# Side-chain edits in a minibinder for acetolactate synthase

The target was an archaeal acetolactate synthase, possibly a single domain of it.

Target sequence: MEVISMVVNDEFGVMQRIMGEFTRRKINVDTIVVGKCEMPGKSRVVLTVSDRKQAEWAVDSLQRLHDIIQVELVDESRQEAYALVGNTFGKARLIGSMEEVEKMLQATNPDRFIRAVSAI

Starting binder: GYKKIIEEDKEYDFAKITIIDDDGDEYIVYLYKKEDYYSLNFEKNIIFSKLIDKVFEAIFDLVKF

A model of the two together, with the target as the first chain:
Amino acid sequence: MEVISMVVNDEFGVMQRIMGEFTRRKINVDTIVVGKCEMPGKSRVVLTVSDRKQAEWAVDSLQRLHDIIQVELVDESRQEAYALVGNTFGKARLIGSMEEVEKMLQATNPDRFIRAVSAI
Amino acid sequence: GYKKIIEEDKEYDFAKITIIDDDGDEYIVYLYKKEDYYSLNFEKNIIFSKLIDKVFEAIFDLVKF
């Protein structure tokens, strides 16, 4: 699982243009986290792709888009996985490496969960 | 055509978005949202759907910027 981080203009049309690059190349995206970042008027977008060569291809394509301020593949040491999990009695957040979170999800088998990967 | 089903759980800031195409294939996205960010988890192969723009329209209707 490869992680791409980017800083982009904070407009709805930008996300659709970004996703178009993946769709045209038939590159599956598993998770996306989008939020405010340190640059005013910009958002940080962190997404995951299973194949390294496809991730490299996507980064090369994204670097050429006007709306992309920065884009990079993120080293494993800078990644953080998490899951929000829930059942009828409450919710919890699981945090760790991708492997650690996957093991915790398997062990707890929650009724509902959403998994995400972020990076700094 | 397509069908759109949105199942919100406002207690957990969570939504499940289901888009169904004319062939009956389902494209499911899980959305977690907070004031300043959102996260998406795509079920397999949704990026290849011609309906990806409709999926993002549904996401943007649920998130506030």
């Amino acid at each position: 699982m490869e992680v791409i981080s980017m800083v982009v203009n904070d407009e709805f049309g930008v996300m659709q243009r970004i996703m178009g690059e993946f769709t045209r190349r038939k590159i599956n995206v598993d998770t996306i986290v989008v939020g405010k970042c340190e640059m005013p008027g910009k958002s940080r977008v962190v997404l995951t792709v299973s194949d390294r060569k496809q991730a490299e291809w996507a980064v090369d394509s994204l670097q050429r888009l006007h709306d992309i301020i920065q884009v990079e593949l993120v080293d494993e040491s800078r990644q953080e996985a998490y899951a929000l999990v829930g059942n009828t009695f409450g919710k919890a957040r699981l945090i760790g490496s991708m492997e650690e979170v996957e093991k915790m999800l398997q062990a707890t088998n929650p009724d509902r969960f959403i998994r995400a990967v972020s990076a700094i | 055509g397509y069908k759109k089903i949105i199942e919100e759980d406002k207690e957990y800031d969570f939504a499940k978005i289901t888009i169904i195409d004319d062939d009956g294939d389902e494209y499911i996205v899980y959305l977690y949202k907070k004031e300043d960010y959102y996260s998406l988890n795509f079920e397999k192969n949704i990026i290849f759907s011609k309906l990806i723009d409709k999926v993002f329209e549904a996401i943007f209707d649920l998130v506030k910027f």

All structures and binding effects described here were computed rather than measured.

## 1. Asn41Ala and Val63Ile

Asn41, in the binder's fourth strand, lay against target Ile114, while Val63, near the binder's end, had no lasting contact. With both edited, predicted binding was much weaker, and the starting design was kept.

The model could not place this variant reliably. Alanine may have been too short to reach Ile114, though the isoleucine could also have contributed.

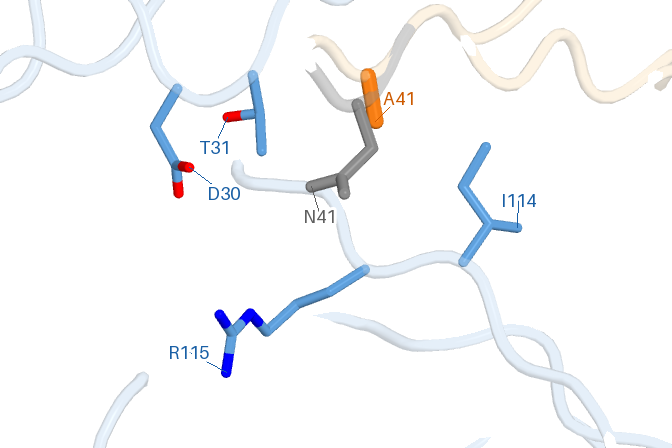
Asn41Ala overlaid on the earlier pose near target Thr31, Ile114 and Arg115, with the old side chain gray, the new one orange and target residues blue. These views use one predicted model apiece and draw its polar contacts as dashes; the text goes by what most predictions agree on, which may be fewer bonds.

## 2. Ser49Glu

Ser49, in the binder's helix, made no consistent contact with the target. Glutamate there was predicted to be very harmful and was discarded.

No dependable complex emerged. The contacts do not explain why, although a longer, charged side chain may have been hard to accommodate.

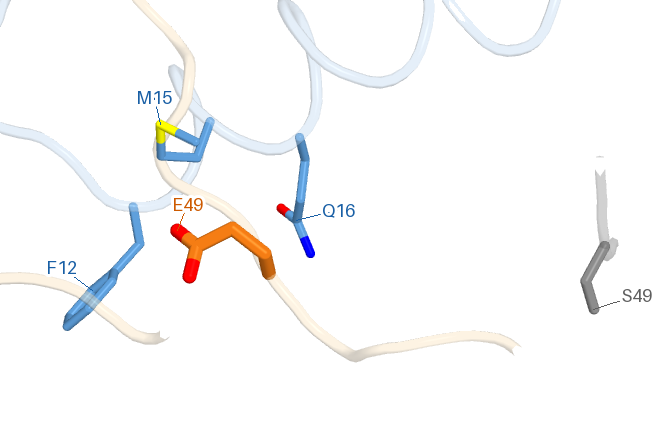
Ser49Glu overlaid on the earlier pose, with target Phe12, Met15 and Gln16.

## 3. Tyr37Trp, Ser39Ala and Phe56Trp

In the binder's fourth strand, Tyr37 hydrogen-bonded to target Arg93 and Ser39 rested on target Val33. Phe56, in the helix, touched target Met19. Predicted affinity rose, making this variant the best design so far.

Trp56 spread across target Met15, Gln16, Met19 and Ile32. Trp37 and Ala39 made only glancing contacts, and binder Lys34 came near the like charge of target Arg93. The larger indole ring at 56 plausibly covered the mostly nonpolar patch better, but the three edits were not tested separately.

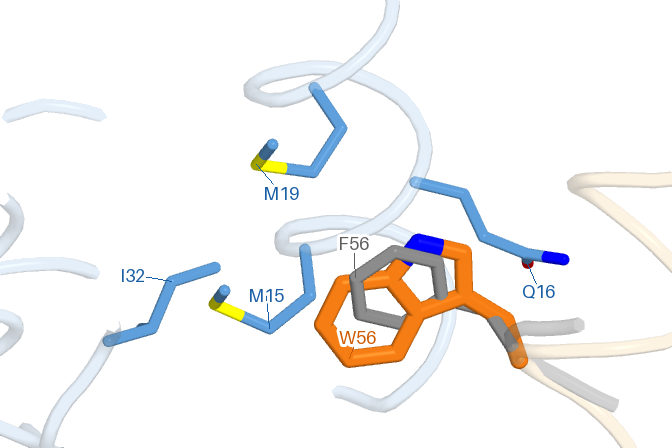
Phe56Trp with target Met15, Gln16, Met19 and Ile32.

## 4. Leu40His and Asn45Gln

Binder Leu40 paired its backbone with target Ile32 and packed against that residue. Asn45, in the following loop, made a backbone hydrogen bond with target Asn28. By the model, the variant was far less likely to bind, so neither edit was kept.

Its position on the target was uncertain. A polar imidazole probably suited Ile32 poorly, though the longer glutamine may have disturbed the loop as well.

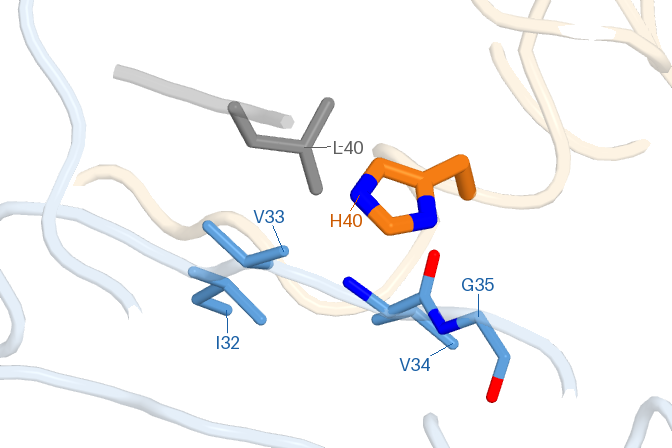
Leu40His overlaid on the earlier pose beside target Ile32, Val33, Val34 and Gly35.

## 5. Asp36Gly, Phe42Gly and Phe65Thr

Binder Asp36 and Phe42, at opposite ends of the fourth strand, formed backbone hydrogen bonds with target Lys36 and Asp30, respectively. Phe42 also covered target Val29 and Ile32, and the terminal Phe65 lay over target Gly35. Predicted affinity fell steeply, and the edits were dropped.

The model found no convincing arrangement. Glycines can loosen a strand, and the aromatic rings were gone too, so several causes were possible.

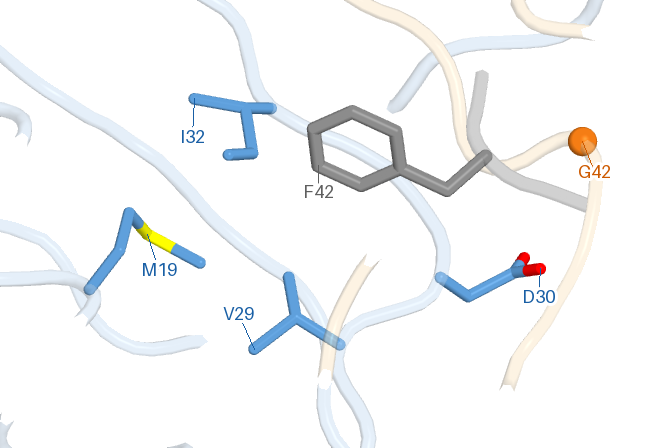
Phe42Gly overlaid on the earlier pose, with target Met19, Val29, Asp30 and Ile32.

## 6. Phe48Ser and Trp56Phe

Phe48, in the loop before the binder's helix, leaned on target Lys26, Ile27 and Asn28. Trp56 covered the patch around target Met15 and Met19. This variant was expected to be a much weaker binder, leaving variant 3 as the best design so far.

No reliable pose was obtained. Both edits removed nonpolar surface, and this variant alone could not show which loss mattered.

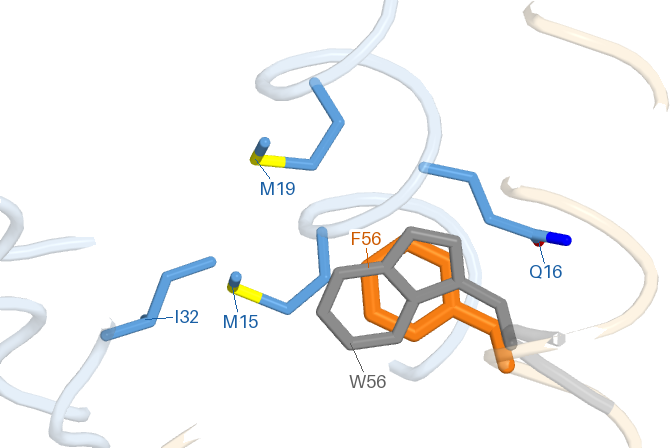
Trp56Phe overlaid on the earlier pose, with target Met15, Gln16, Met19 and Ile32.

## 7. Tyr32Glu and Phe48Asp

Tyr32, in the binder's third strand, packed against target Leu84 and Ile114 and hydrogen-bonded to target Arg93. Binder Phe48 lay along the target's Lys26–Asn28 loop. Together the edits were predicted to be helpful, and both were carried forward.

Glu32 kept the packing, formed a salt bridge with Arg93 and hydrogen-bonded to target Tyr82, which binder Trp37 now also touched. Asp48 only grazed target Thr23. Charge pairing was a likely source of the gain, though it was not isolated. The ring at 48 appeared dispensable, which cast suspicion on Trp56Phe in variant 6.

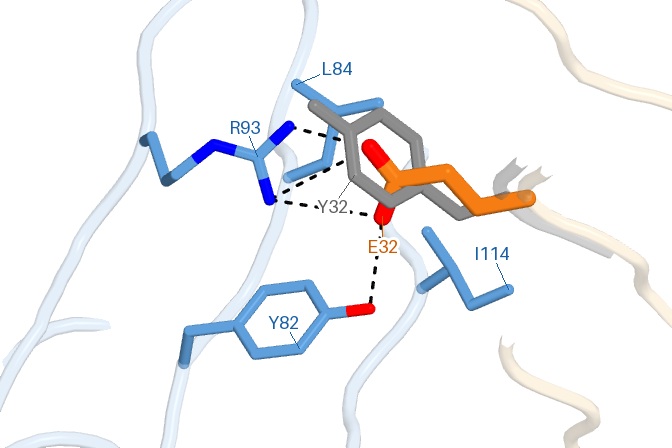
Tyr32Glu with target Tyr82, Leu84, Arg93 and Ile114.

## 8. Phe42Ile

Binder Phe42 paired with the backbone of target Asp30 and packed against target Ile32. With isoleucine in its place, predicted binding was far weaker, and phenylalanine stayed.

The complex could not be modelled with confidence. Isoleucine is hydrophobic and favors strands, so the loss suggested a need for the ring's size or flat shape.

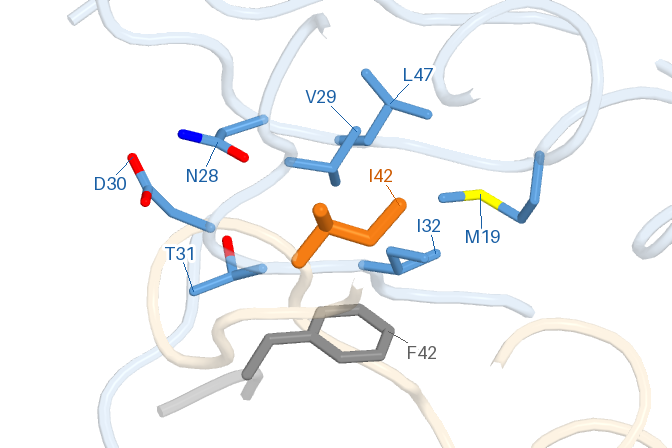
Phe42Ile overlaid on the earlier pose, with target Met19, Val29, Asp30 and Ile32.

## 9. Phe42Leu

The same binder residue, beside target Asp30 and Ile32, was changed to leucine. The model rated this variant much less likely to bind, and it was set aside.

The pose was again unresolved. Moving the side chain's branch point made no evident difference, which supported the inference that hydrophobicity alone was insufficient.

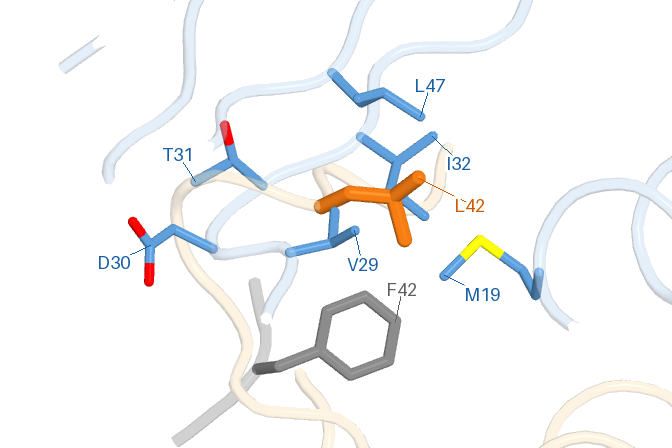
Phe42Leu overlaid on the earlier pose, with target Met19, Val29, Asp30 and Ile32.

## 10. Tyr12Phe, Phe14Ala and Leu40Thr

Binder Tyr12, in a loop, touched target Lys91, and Phe14, in the second strand, touched target Ile114. Leu40 both paired with and packed against target Ile32. The combination was predicted to be strongly harmful and was not retained.

Phe12 kept Lys91 and added target Gly86, but Ala14 scarcely reached Ile114. Thr40 preserved the strand pairing while trading its packing for a hydrogen bond to the Ile32 backbone. Binder Asn41 also lost its contacts with target Ile114 and Arg115. Reduced cover of the isoleucines probably outweighed the additions.

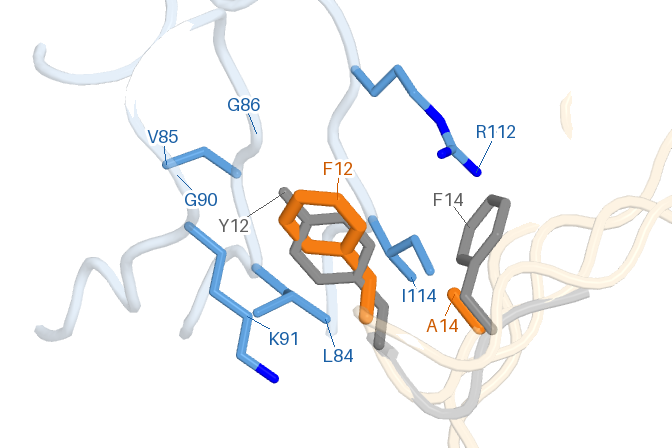
Tyr12Phe and Phe14Ala with target Gly86, Lys91, Arg112 and Ile114.

## 11. Ile47Thr and Phe60Tyr

Ile47, in a binder loop, only brushed target Thr23, while Phe60, in the helix, rested on target Phe12. Predicted binding was stronger, and this became the best design so far.

Tyr60 kept Phe12, added packing against target Gln16 and hydrogen-bonded to the backbone of target Met15. Thr47 remained peripheral, and binder Ile46 lost a backbone hydrogen bond with target Asn28. Tyrosine may have helped by adding a polar group without giving up the ring, although Thr47 could share the credit.

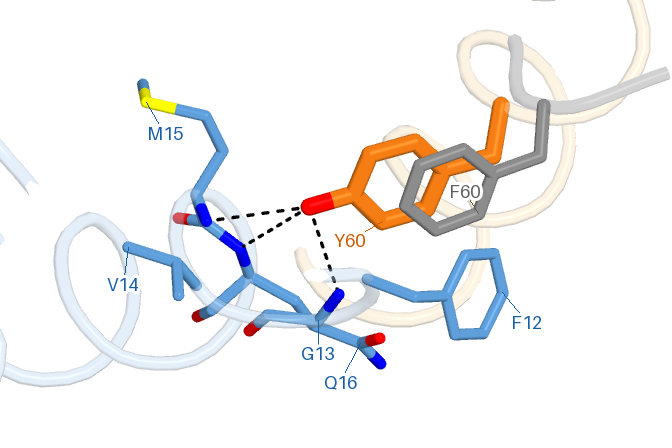
Phe60Tyr with target Phe12, Gly13, Met15 and Gln16.

## 12. Asn45Pro

Asn45, in the loop between the binder's fourth strand and helix, lay against target Asn28. Proline raised the predicted affinity and was carried forward.

Pro45 kept that contact, and the larger changes came nearby. Binder Phe42 packed against target Val29, Thr47 met target Lys26, and Ser49 hydrogen-bonded to target Thr23, although Tyr60 lost its bond to target Met15. Proline restricts the backbone and may have held the loop in a shape that seated its neighbors better.

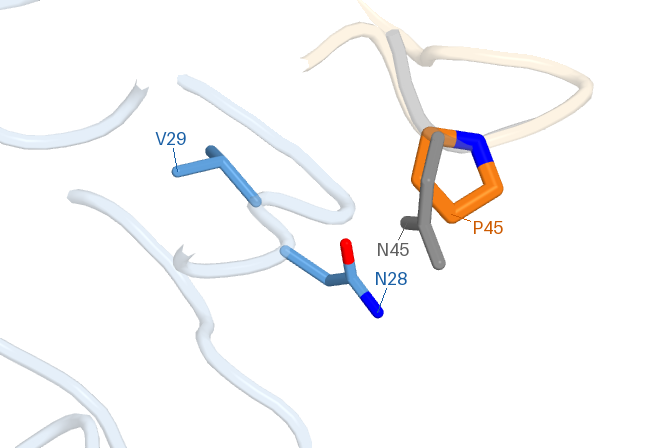
Asn45Pro with target Asn28 and Val29.

## 13. Glu32Tyr, Asn41His and Phe42Met

Binder Glu32 engaged target Tyr82, Leu84 and Arg93. Asn41 touched target Thr31 and Ile114 and hydrogen-bonded to the Arg115 backbone, while Phe42 covered target Val29 and Ile32. A much weaker binder was expected from these edits, and all were rejected.

The model settled on no trustworthy pose. The variant gave up a salt bridge, a compact amide and a phenyl ring at once. Earlier results made position 42 a suspect without clearing the others.

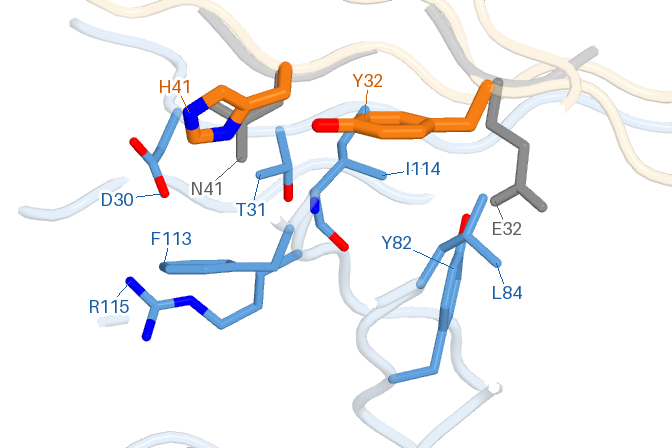
Asn41His and Glu32Tyr overlaid on the earlier pose, with target Thr31, Tyr82, Leu84, Ile114 and Arg115.

## 14. Lys34Glu and Asp53Glu

Lys34, in a binder loop, sat near the positive charges of target Lys91 and Arg93. Asp53, in the helix, had only marginal contact with target Gln16. Predicted affinity dropped sharply, so variant 12 remained the best design so far.

Yet Glu34 formed a salt bridge with Arg93, and Glu53 made a backbone hydrogen bond with Gln16. These favorable-looking contacts did not explain the result.

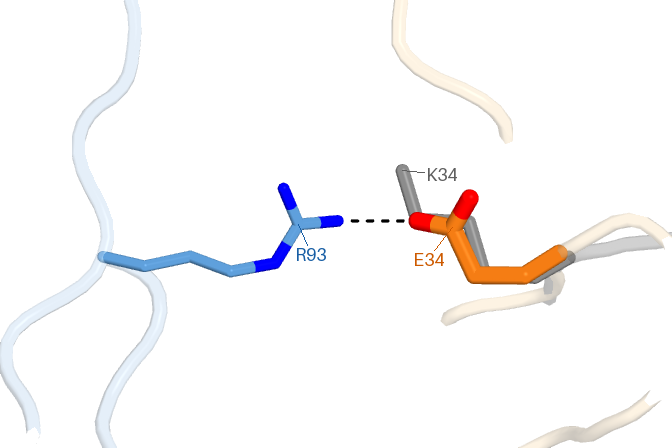
Lys34Glu with target Arg93.

## 15. Phe42His

Binder Phe42 lay over target Val29 and Ile32, its backbone paired with target Asp30. Histidine there was predicted to be highly harmful and was not adopted.

No credible pose resulted. Histidine is flat and aromatic but smaller and more polar, so the site seemed to need a ring that was also large and hydrophobic.

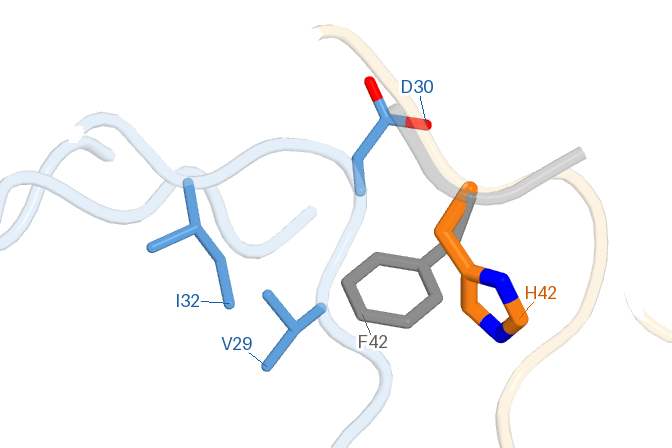
Phe42His overlaid on the earlier pose, with target Val29, Asp30 and Ile32.

## 16. Glu11Leu and Trp56His

Glu11, in a binder loop, was at the fringe of target Lys91, while Trp56 packed against target Met15, Gln16 and Met19. Predicted binding weakened greatly, and neither edit was kept.

Leu11 stayed marginal and His56 touched the same target residues, but binder Asn41 lost its hydrogen bond to target Arg115. A smaller, more polar ring probably covered the methionines less well, though an effect of Leu11 could not be excluded.

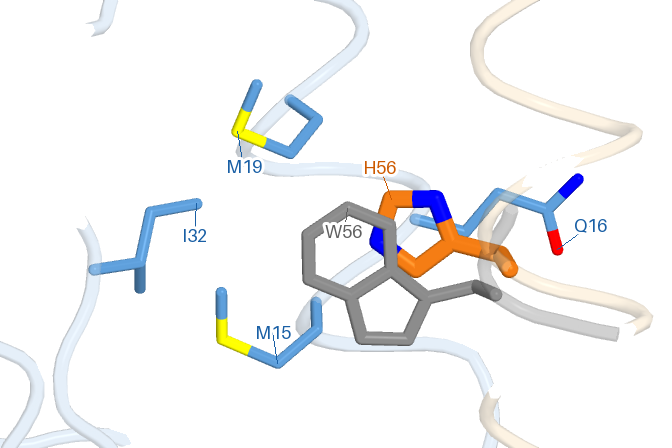
Trp56His with target Met15, Gln16, Met19 and Ile32.

## What the target asked of a binder

The best design overall was variant 12, carrying Tyr32Glu, Tyr37Trp, Ser39Ala, Asn45Pro, Ile47Thr, Phe48Asp, Phe56Trp and Phe60Tyr. Its interface was modelled with confidence, and its predicted binding was far stronger than the starting design's.

Final binder: GYKKIIEEDKEYDFAKITIIDDDGDEYIVYLEKKEDWYALNFEKPITDSKLIDKVWEAIYDLVKF

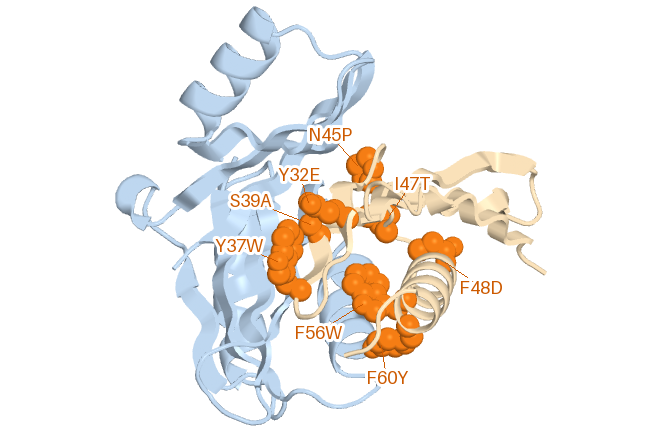
The final complex, with the target pale blue, the binder pale orange and side chains that differ from the start as orange spheres.

The predictions favored backbone pairing of binder residues 36–42 with the target's Asp30–Lys36 strand, supported by nonpolar cover of target Val29 and Ile32. Binder Phe42 was the clearest requirement, since isoleucine, leucine and histidine each sharply lowered predicted affinity on their own. Leu40 and Asn41 also appeared worth keeping, though they were only edited in combinations.

On the binder's helix, the model favored large aromatics: Trp56 over target Met15 and Met19, and Tyr60 beside target Phe12 and Gln16. It also favored an acidic residue at binder position 32, facing target Tyr82 and Arg93. These preferences came from grouped edits, whereas the predicted benefit of Pro45 was seen alone. Binder positions 47 and 48 tolerated polar side chains.

The predictions argued against smaller or more polar residues at binder positions 40, 42 and 56, and against glutamate in place of Ser49. They also cautioned against trusting a new salt bridge or hydrogen bond by itself, since such contacts appeared in variants with much weaker predicted binding.